Substitutions in a minibinder against a PilZ domain-containing protein

The target is a PilZ domain-containing protein from Gammaproteobacteria.

Target sequence: MPASTNGLAVQERRKLERHHVSSSLEVFDLDTGEFLGRVVDLHTEGLMLLSERPIELYRGYTLQVNLPMIFDGMREILLDARSLWHRESLAGGQYWTGLHFTHLPDASRRCIERMVGSA

Starting binder sequence: SERVVRRAKRAVDRMVAAGESIHDVLAEVRRILDAAGESEEVYKLVALYAELQNFRHLGVGKKSKPPQ

Predicted complex (target, then binder):
């Protein structure tokens, strides 16, 4: 597999990554393995996702939310959610999606509560 | 730079709290970042932050639909 490294590009990506690290929770469709986007807002009833493509509305998903570190013995949170709305960003090229949790296991809920409360 | 980005974000926070339109907020972000010579990529990041703060101000994260 070819590796592409560039000293200047690496520095720019590290700057961008620093801006994202404190809020970077990557989200995957558990059934397909597809990367959907990253969490930009989180609470116990749902989340807002930022993605590179529009997310289908009113559809149920089983989501894997990867944590940036092991938290409460967990590396990811599993949950079910339904997409309620989406909107293209004003800057263009990205999409906001609001999802409501339809099933939130107790372990996932506790993890979210601690993450939100520690913020 | 982080200092300029923080200044732009503070302007966003102030303007959103004051109820200024998202378009006015983005224009101010553009002005601050252009004056400091920041890249378009930095503008896009702060613009996303601004739009998110506007959503939060309008309560979008707790509603089934975005604001009109």
């Amino acid at each position: 597999m070819p590796a592409s490294t560039n000293g200047l590009a690496v520095q720019e990506r590290r700057k961008l990554e620093r801006h994202h690290v404190s809020s970077s929770l990557e989200v995957f469709d558990l059934d397909t393995g597809e990367f959907l986007g990253r969490v930009v807002d989180l609470h116990t009833e749902g989340l807002m996702l930022l993605s590179e493509r529009p997310i289908e509305l009113y559809r149920g998903y089983t989501l894997q939310v990867n944590l940036p570190m092991i938290f409460d013995g967990m590396r990811e949170i599993l949950l079910d959610a339904r997409s309620l709305w989406h909107r293209e960003s004003l800057a263009g090229g990205q999409y906001w999606t609001g999802l409501h949790f339809t099933h939130l296991p107790d372990a996932s809920r506790r993890c979210i509560e601690r993450m939100v409360g520690s913020a | 730079s982080e200092r300029v980005v923080r200044r732009a974000k503070r302007a966003v926070d102030r303007m959103v709290a004051a109820g200024e339109s998202i378009h006015d907020v983005l224009a101010e972000v553009r002005r601050i970042l252009d004056a400091a010579g920041e890249s378009e990529e930095v503008y896009k990041l702060v613009a996303l932050y601004a739009e998110l703060q506007n959503f939060r101000h309008l309560g979008v994260g707790k509603k089934s639909k975005p604001p009109q």

Nothing here was measured: the structures and the outcomes alike are computed predictions.

Problem: How does the starting binder respond to E28T/K65P, in its second helix and C-terminal loop?

Solution: The candidate ranks higher and becomes the best design so far. K65 only grazes target W85, whereas P65 rests against it, and the binder shifts position. Proline may help by stiffening the loop and laying its ring on the tryptophan. Residue 28 has no stable contact in either form, though a contribution from it cannot be excluded.

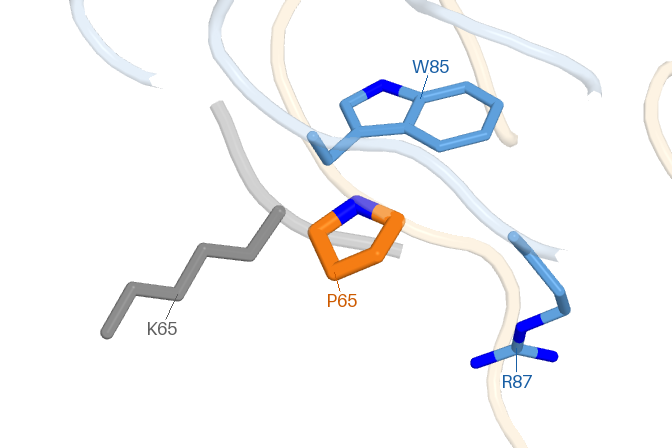
K65P beside target W85 and R87, with the old side chain gray, the new one orange and target residues blue. Throughout, dashed lines are the polar contacts of just the one model drawn; the text follows the consensus of the predictions, so the two can differ.

Problem: What follows from V5L/L52M, in the binder's first and third helices?

Solution: Predicted affinity falls, and the pair is dropped. Neither residue at position 5 engages the target. L52 sits against target V40, M48 and W96; M52 keeps these partners and reaches target D41 in a shifted pose. Branched leucine may fit this hydrophobic patch better than flexible methionine, but V5L could also be responsible.

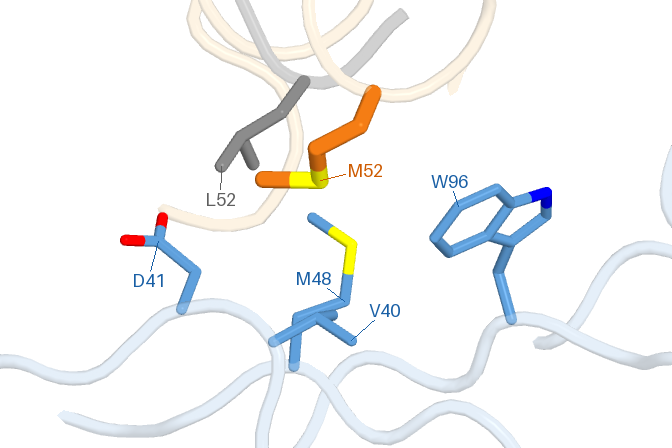
L52M among target V40, D41, M48 and W96.

Problem: How does V29A/S64T, in the second helix and the loop, compare with the best design so far?

Solution: It is predicted to bind better, and both substitutions are kept. Position 29 has no lasting contact before or after, and T64 brushes target W85 just as serine does. The new contacts arise nearby: the backbone of binder K62 hydrogen-bonds to target W85, and binder K63 meets target L84 and H100. Threonine's branching might favor a loop shape that allows this.

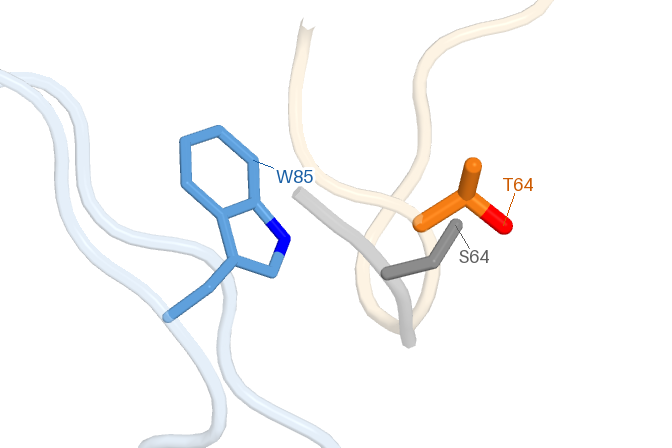
S64T next to target W85.

Problem: E51D/F55Y shortens an acid and adds a ring hydroxyl in the third helix. What is the effect?

Solution: The predicted loss is large, and neither is kept. In the best design so far, E51 lies against target S89, L90 and W96, hydrogen-bonding to the L90 backbone and to W96, while F55 covers target M48 and W96. The candidate cannot be placed reliably on the target. Aspartate may be too short for those bonds, or the hydroxyl may suit the nonpolar patch poorly.

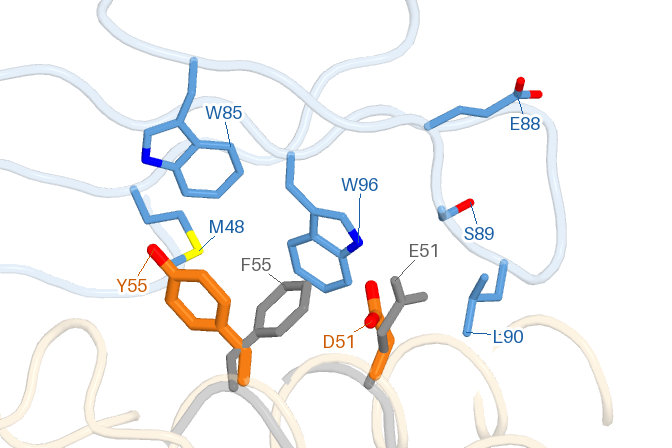
E51D/F55Y laid onto the earlier pose, with target M48, S89, L90 and W96.

Problem: Where does H23Y/K63Q, in the second helix and the loop, rank?

Solution: It ranks about level and is not adopted. Tyrosine touches target L90 as histidine does. Q63 keeps the lysine's contact with target L84 but not with H100, which suggests that this last contact matters little.

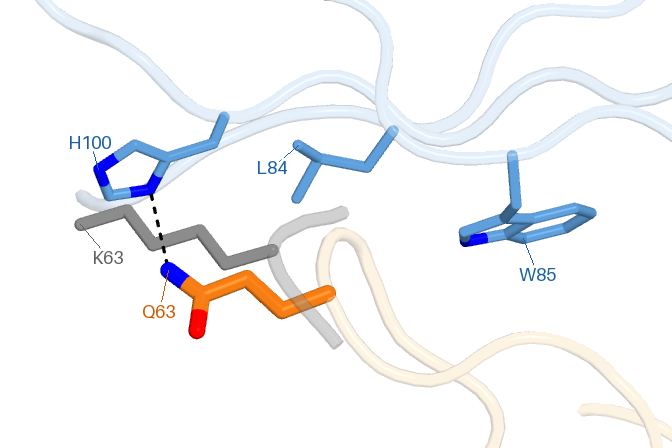
K63Q near target L84, W85 and H100.

Problem: What happens with K44H/L52Q, both in the third helix?

Solution: Predicted affinity falls sharply, so the best design so far stands. K44 only skims target A91, whereas L52 nestles against target V40 and W96. Polar glutamine on that hydrophobic surface is the likelier cause, but the candidate's placement is too uncertain to show new contacts, and neither substitution is tested alone.

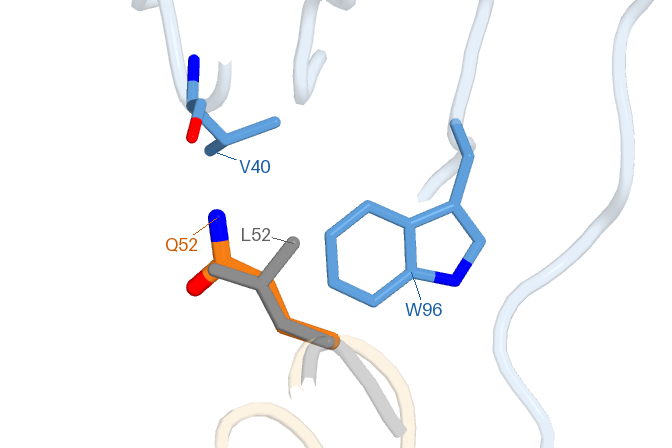
L52Q laid onto the earlier pose, with target V40 and W96.

Problem: How does the loop respond to V60E/G61Y?

Solution: The candidate ranks far lower and is discarded. V60 leans on target W85, and the G61 backbone hydrogen-bonds to it. E60 finds no regular partner, while Y61 instead touches target M48 and hydrogen-bonds to target D41. The pose moves, binder K62 loses target G46 and W85, and binder K63 loses target L84. The tyrosine's new contacts apparently cannot make up for a dislodged loop.

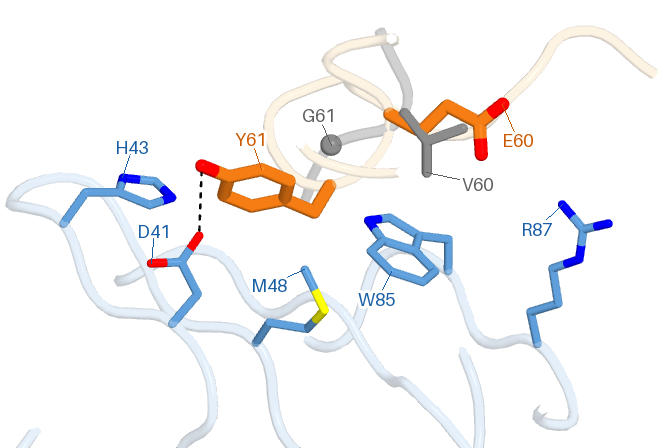
V60E/G61Y with target D41, H43, M48 and W85.

Problem: K62F trades a charge in the loop for an aromatic ring. How does it fare?

Solution: It brings a large predicted gain and is carried forward. K62 contacts target E45 and G46, forming a salt bridge with the glutamate. F62 gives up that bridge but settles among target H43, E45, G46, L47, L99 and H100, keeping the backbone hydrogen bond to target W85. Binder K63 also lets go of target L84 and H100. This lone substitution earns the credit, probably because burying a nonpolar ring in a pocket is worth more than a salt bridge competing with water.

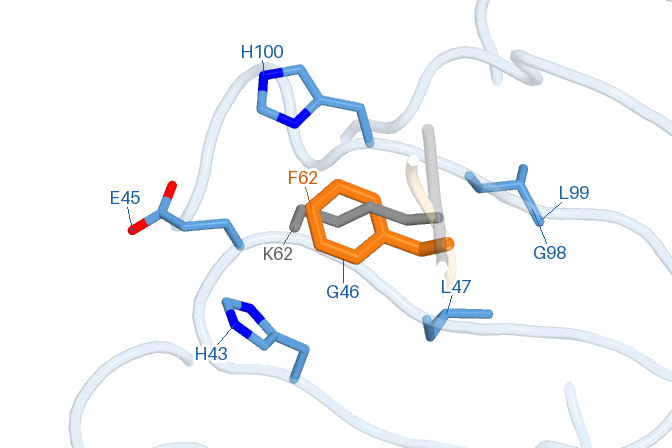
K62F among target H43, E45, G46, L47, L99 and H100.

Problem: What does F62K/P65K, restoring two of the starting loop residues, do?

Solution: It is predicted to bind far worse and is set aside. Of the pocket around F62, lysine reaches only target H43, and K65 has just a glancing contact with target W85, where proline rests. In the shifted pose, binder G61 loses its hydrogen bond to target W85, and binder P66 leaves target R87. A new salt bridge from binder R56 to target D41 does not compensate.

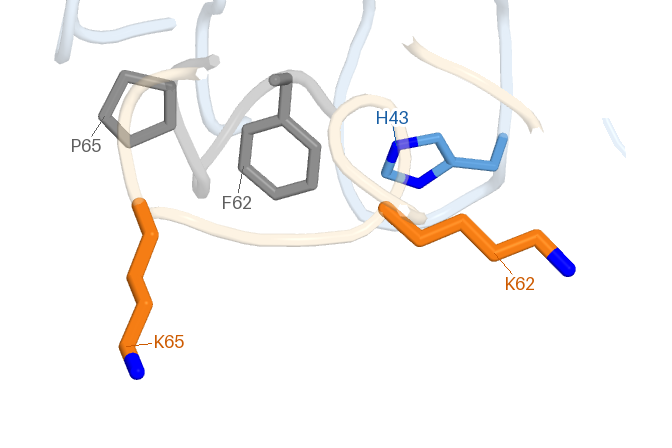
F62K/P65K with target H43, the old binder laid onto the new pose.

Problem: Does H23E/K63N, making the second helix and the loop more negative, alter the ranking?

Solution: Predicted affinity is essentially unchanged, and the pair is not kept. Position 23 now has no consistent contact as either residue, and N63, like K63, only grazes target L84 and W85. Both positions seem peripheral.

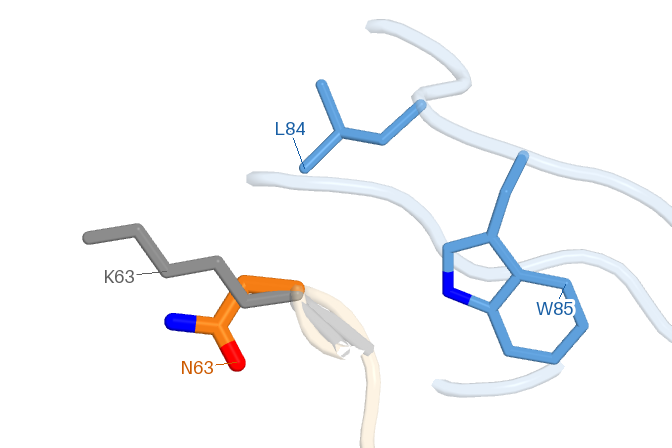
K63N beside target L84 and W85.

Problem: What is the effect of Y43M alone, in the third helix?

Solution: The ranking holds about steady, and Y43 stays. Neither tyrosine nor methionine makes a persistent target contact, so there is probably little at the interface to gain or lose.

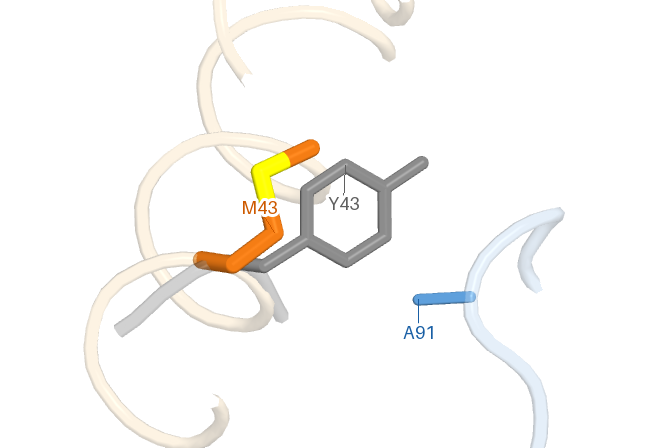
Y43M with target A91.

Problem: How does F55M, replacing a ring in the third helix with a flexible chain, compare?

Solution: It is predicted to bind about equally well, and F55 is retained. Phenylalanine touches target M48 and W96, methionine only W96, while binder R56 gains a salt bridge to target D41. Hydrophobic character may be enough at position 55, or the bridge may offset the lost packing.

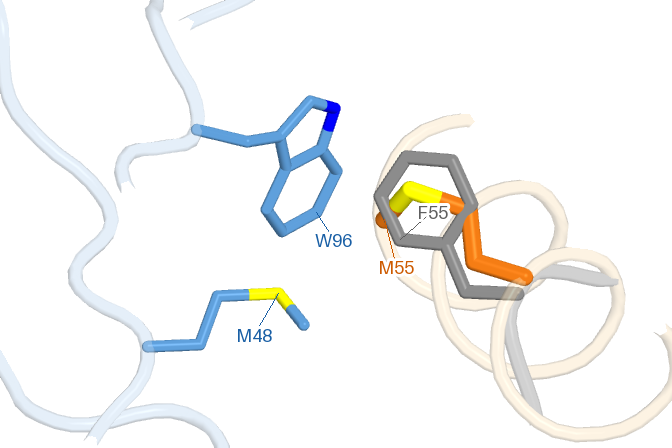
F55M beside target M48 and W96.

Problem: What comes of G61F/P66E, both in the loop?

Solution: A large predicted loss rules the pair out. F61 keeps glycine's backbone hydrogen bond to target W85 and adds contact with target D41, and binder F62 gains target G98. However, P66 lies against target W85 and R87, with a backbone hydrogen bond to the arginine, and E66 holds neither. Binder P65 also comes off target W85. Release of the proline segment is a plausible cause, though the bulk at position 61 may contribute.

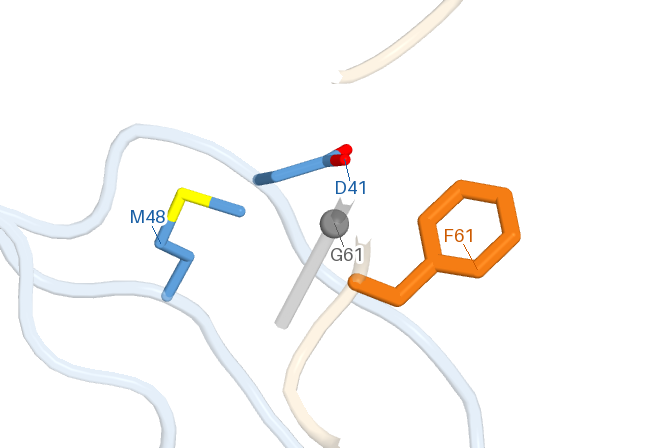
G61F near target D41 and M48.

Problem: Where does Y43M/L48E, in the third helix, rank?

Solution: It ranks far lower and is dropped. Since Y43M alone is neutral, L48E is the likely cause. L48 sits against target L50 and W96, whereas E48 merely brushes target R87, presumably because a charge is costly to bury in that hydrophobic patch. The binder shifts: its R56 gains a salt bridge to target D41, but its V60 leaves target W85 and its P66 loses the hydrogen bond to target R87.

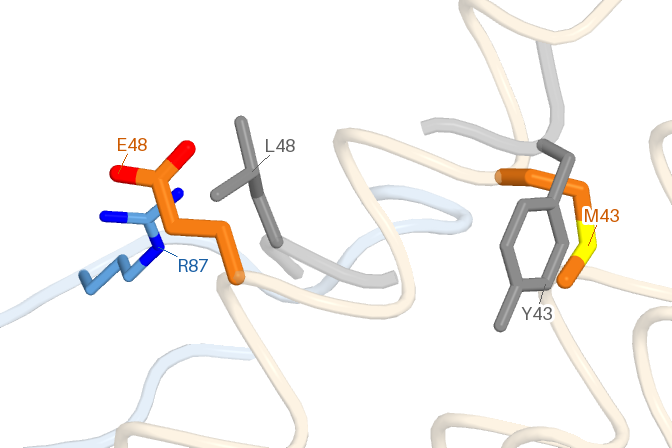
Y43M/L48E with target R87, the old binder laid onto the new pose.

Problem: How does F62K/P65R, with two basic residues in the loop, fare?

Solution: Predicted affinity falls steeply, and nothing is carried forward. K62 again retains only target H43 from the pocket, and R65 skims target W85. The pose changes, breaking the backbone hydrogen bonds from binder G61 to target W85 and from binder P66 to target R87. Earlier designs pairing K62 with P65 keep the G61 bond, which suggests that proline helps seat the loop in a way neither lysine nor arginine does.

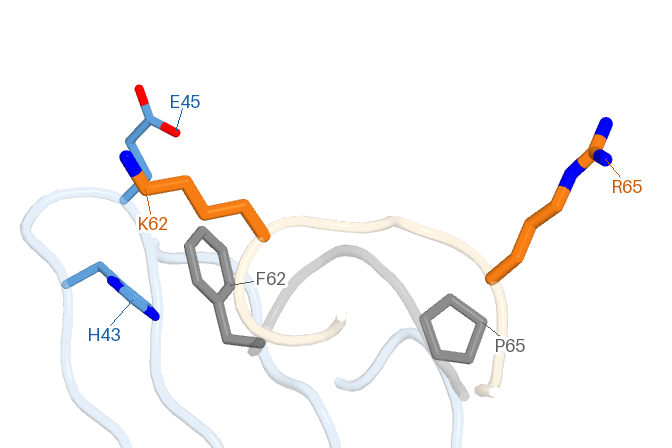
F62K/P65R with target H43 and E45, the old binder laid onto the new pose.

Problem: E51H/F62H puts histidine in both the third helix and the loop. What results?

Solution: The candidate is predicted to bind far worse and is rejected. It has no dependable bound arrangement, so only the old contacts can guide an explanation. H51 may be unable to reproduce glutamate's hydrogen bonds to target L90 and W96, and H62 is more polar than the phenylalanine lying against target L47 and L99. Either or both could account for the loss.

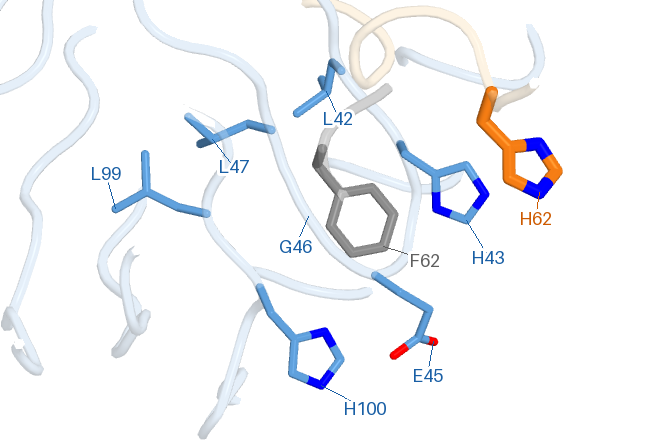
F62H laid onto the earlier pose, with target H43, L47, L99 and H100.

Problem: What happens when F62W/K63P gives the loop a larger ring and another proline?

Solution: It ranks much lower, leaving the best design so far in place. W62 touches the same pocket residues as F62 and adds a hydrogen bond to the backbone of target L99. Yet binder residues 61 and 62 lose their backbone bonds to target W85, which P63 now bonds instead. The larger ring or the constrained proline may push the loop out of register.

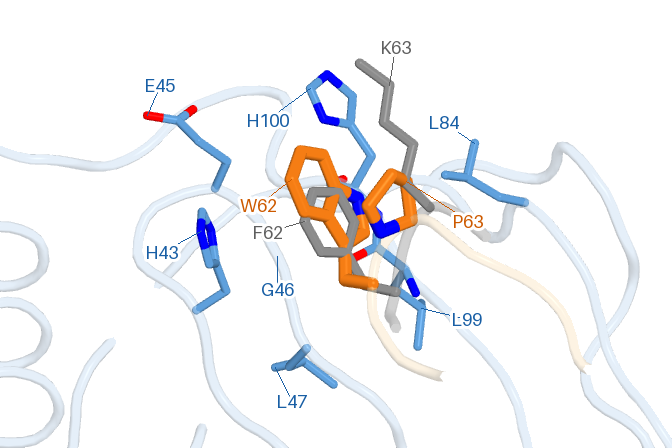
F62W/K63P among target H43, L47, L84, L99 and H100.

Problem: How does L48Y/L52E, in the third helix, compare?

Solution: It is a predicted loss, and both leucines stay. Y48 leaves target L50 and W96 for S89, A91 and Q94, and hydrogen-bonds to the backbone of target G92. E52 still touches target V40 and W96, but brings a charge to them. Binder R56 gains a salt bridge to target D41, yet the added polar contacts seem not to repay the poorer hydrophobic packing.

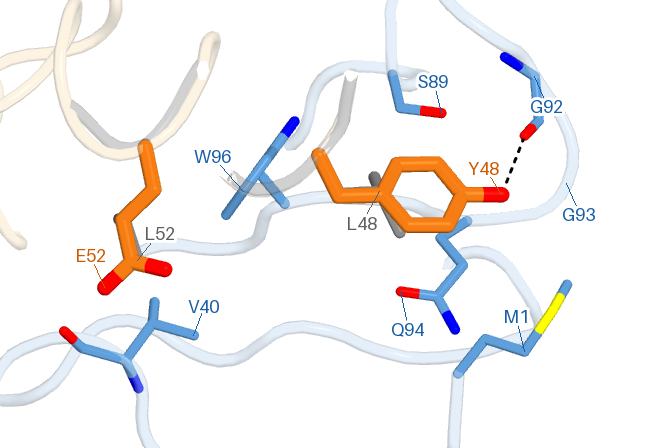
L48Y/L52E with target V40, S89, G92, Q94 and W96, the old binder laid onto the new pose.

The best design overall carries E28T/V29A/K62F/S64T/K65P. It ranks far higher than the start, and its interface is predicted with confidence.

Final binder sequence: SERVVRRAKRAVDRMVAAGESIHDVLATARRILDAAGESEEVYKLVALYAELQNFRHLGVGFKTPPPQ

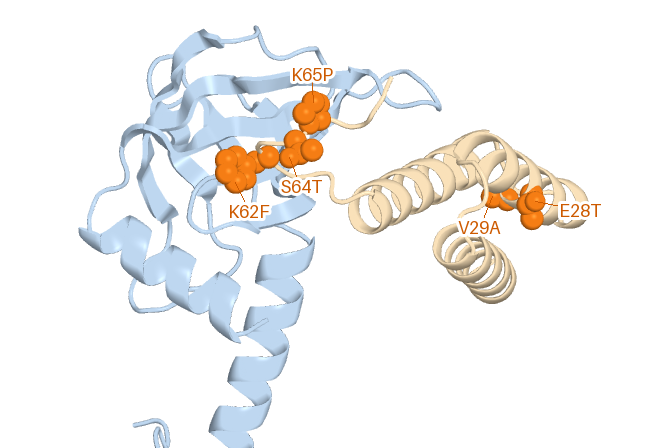
The final complex, with the target pale blue, the binder pale orange and side chains that differ from the start as orange spheres.

Against this target, the predictions favor a hydrophobic helix face around target W96. That means leucine at binder positions 48 and 52 and a nonpolar residue at 55, where phenylalanine and methionine both serve. Alongside them, binder E51 hydrogen-bonds to target L90 and W96, binder R56 bonds to the backbone of target V40, and binder I22 and L26 cover target L90.

In the binder's loop, the clearest predicted preference is phenylalanine at 62, in the pocket lined by target H43, L47, L99 and H100. The predictions also favor binder V60, G61 and the prolines at 65 to 67, which hold target W85 and R87 through packing and backbone hydrogen bonds. Binder positions 23, 43 and 63 tolerate some variation.

Although most of the evidence comes from paired substitutions, the predictions argue against polar or charged residues at binder positions 48, 52 and 60, replacing E51 or F62, adding bulk at 61, and removing P65 or P66. Extra contacts bring no predicted gain here when they displace the existing packing or the loop's backbone bonds.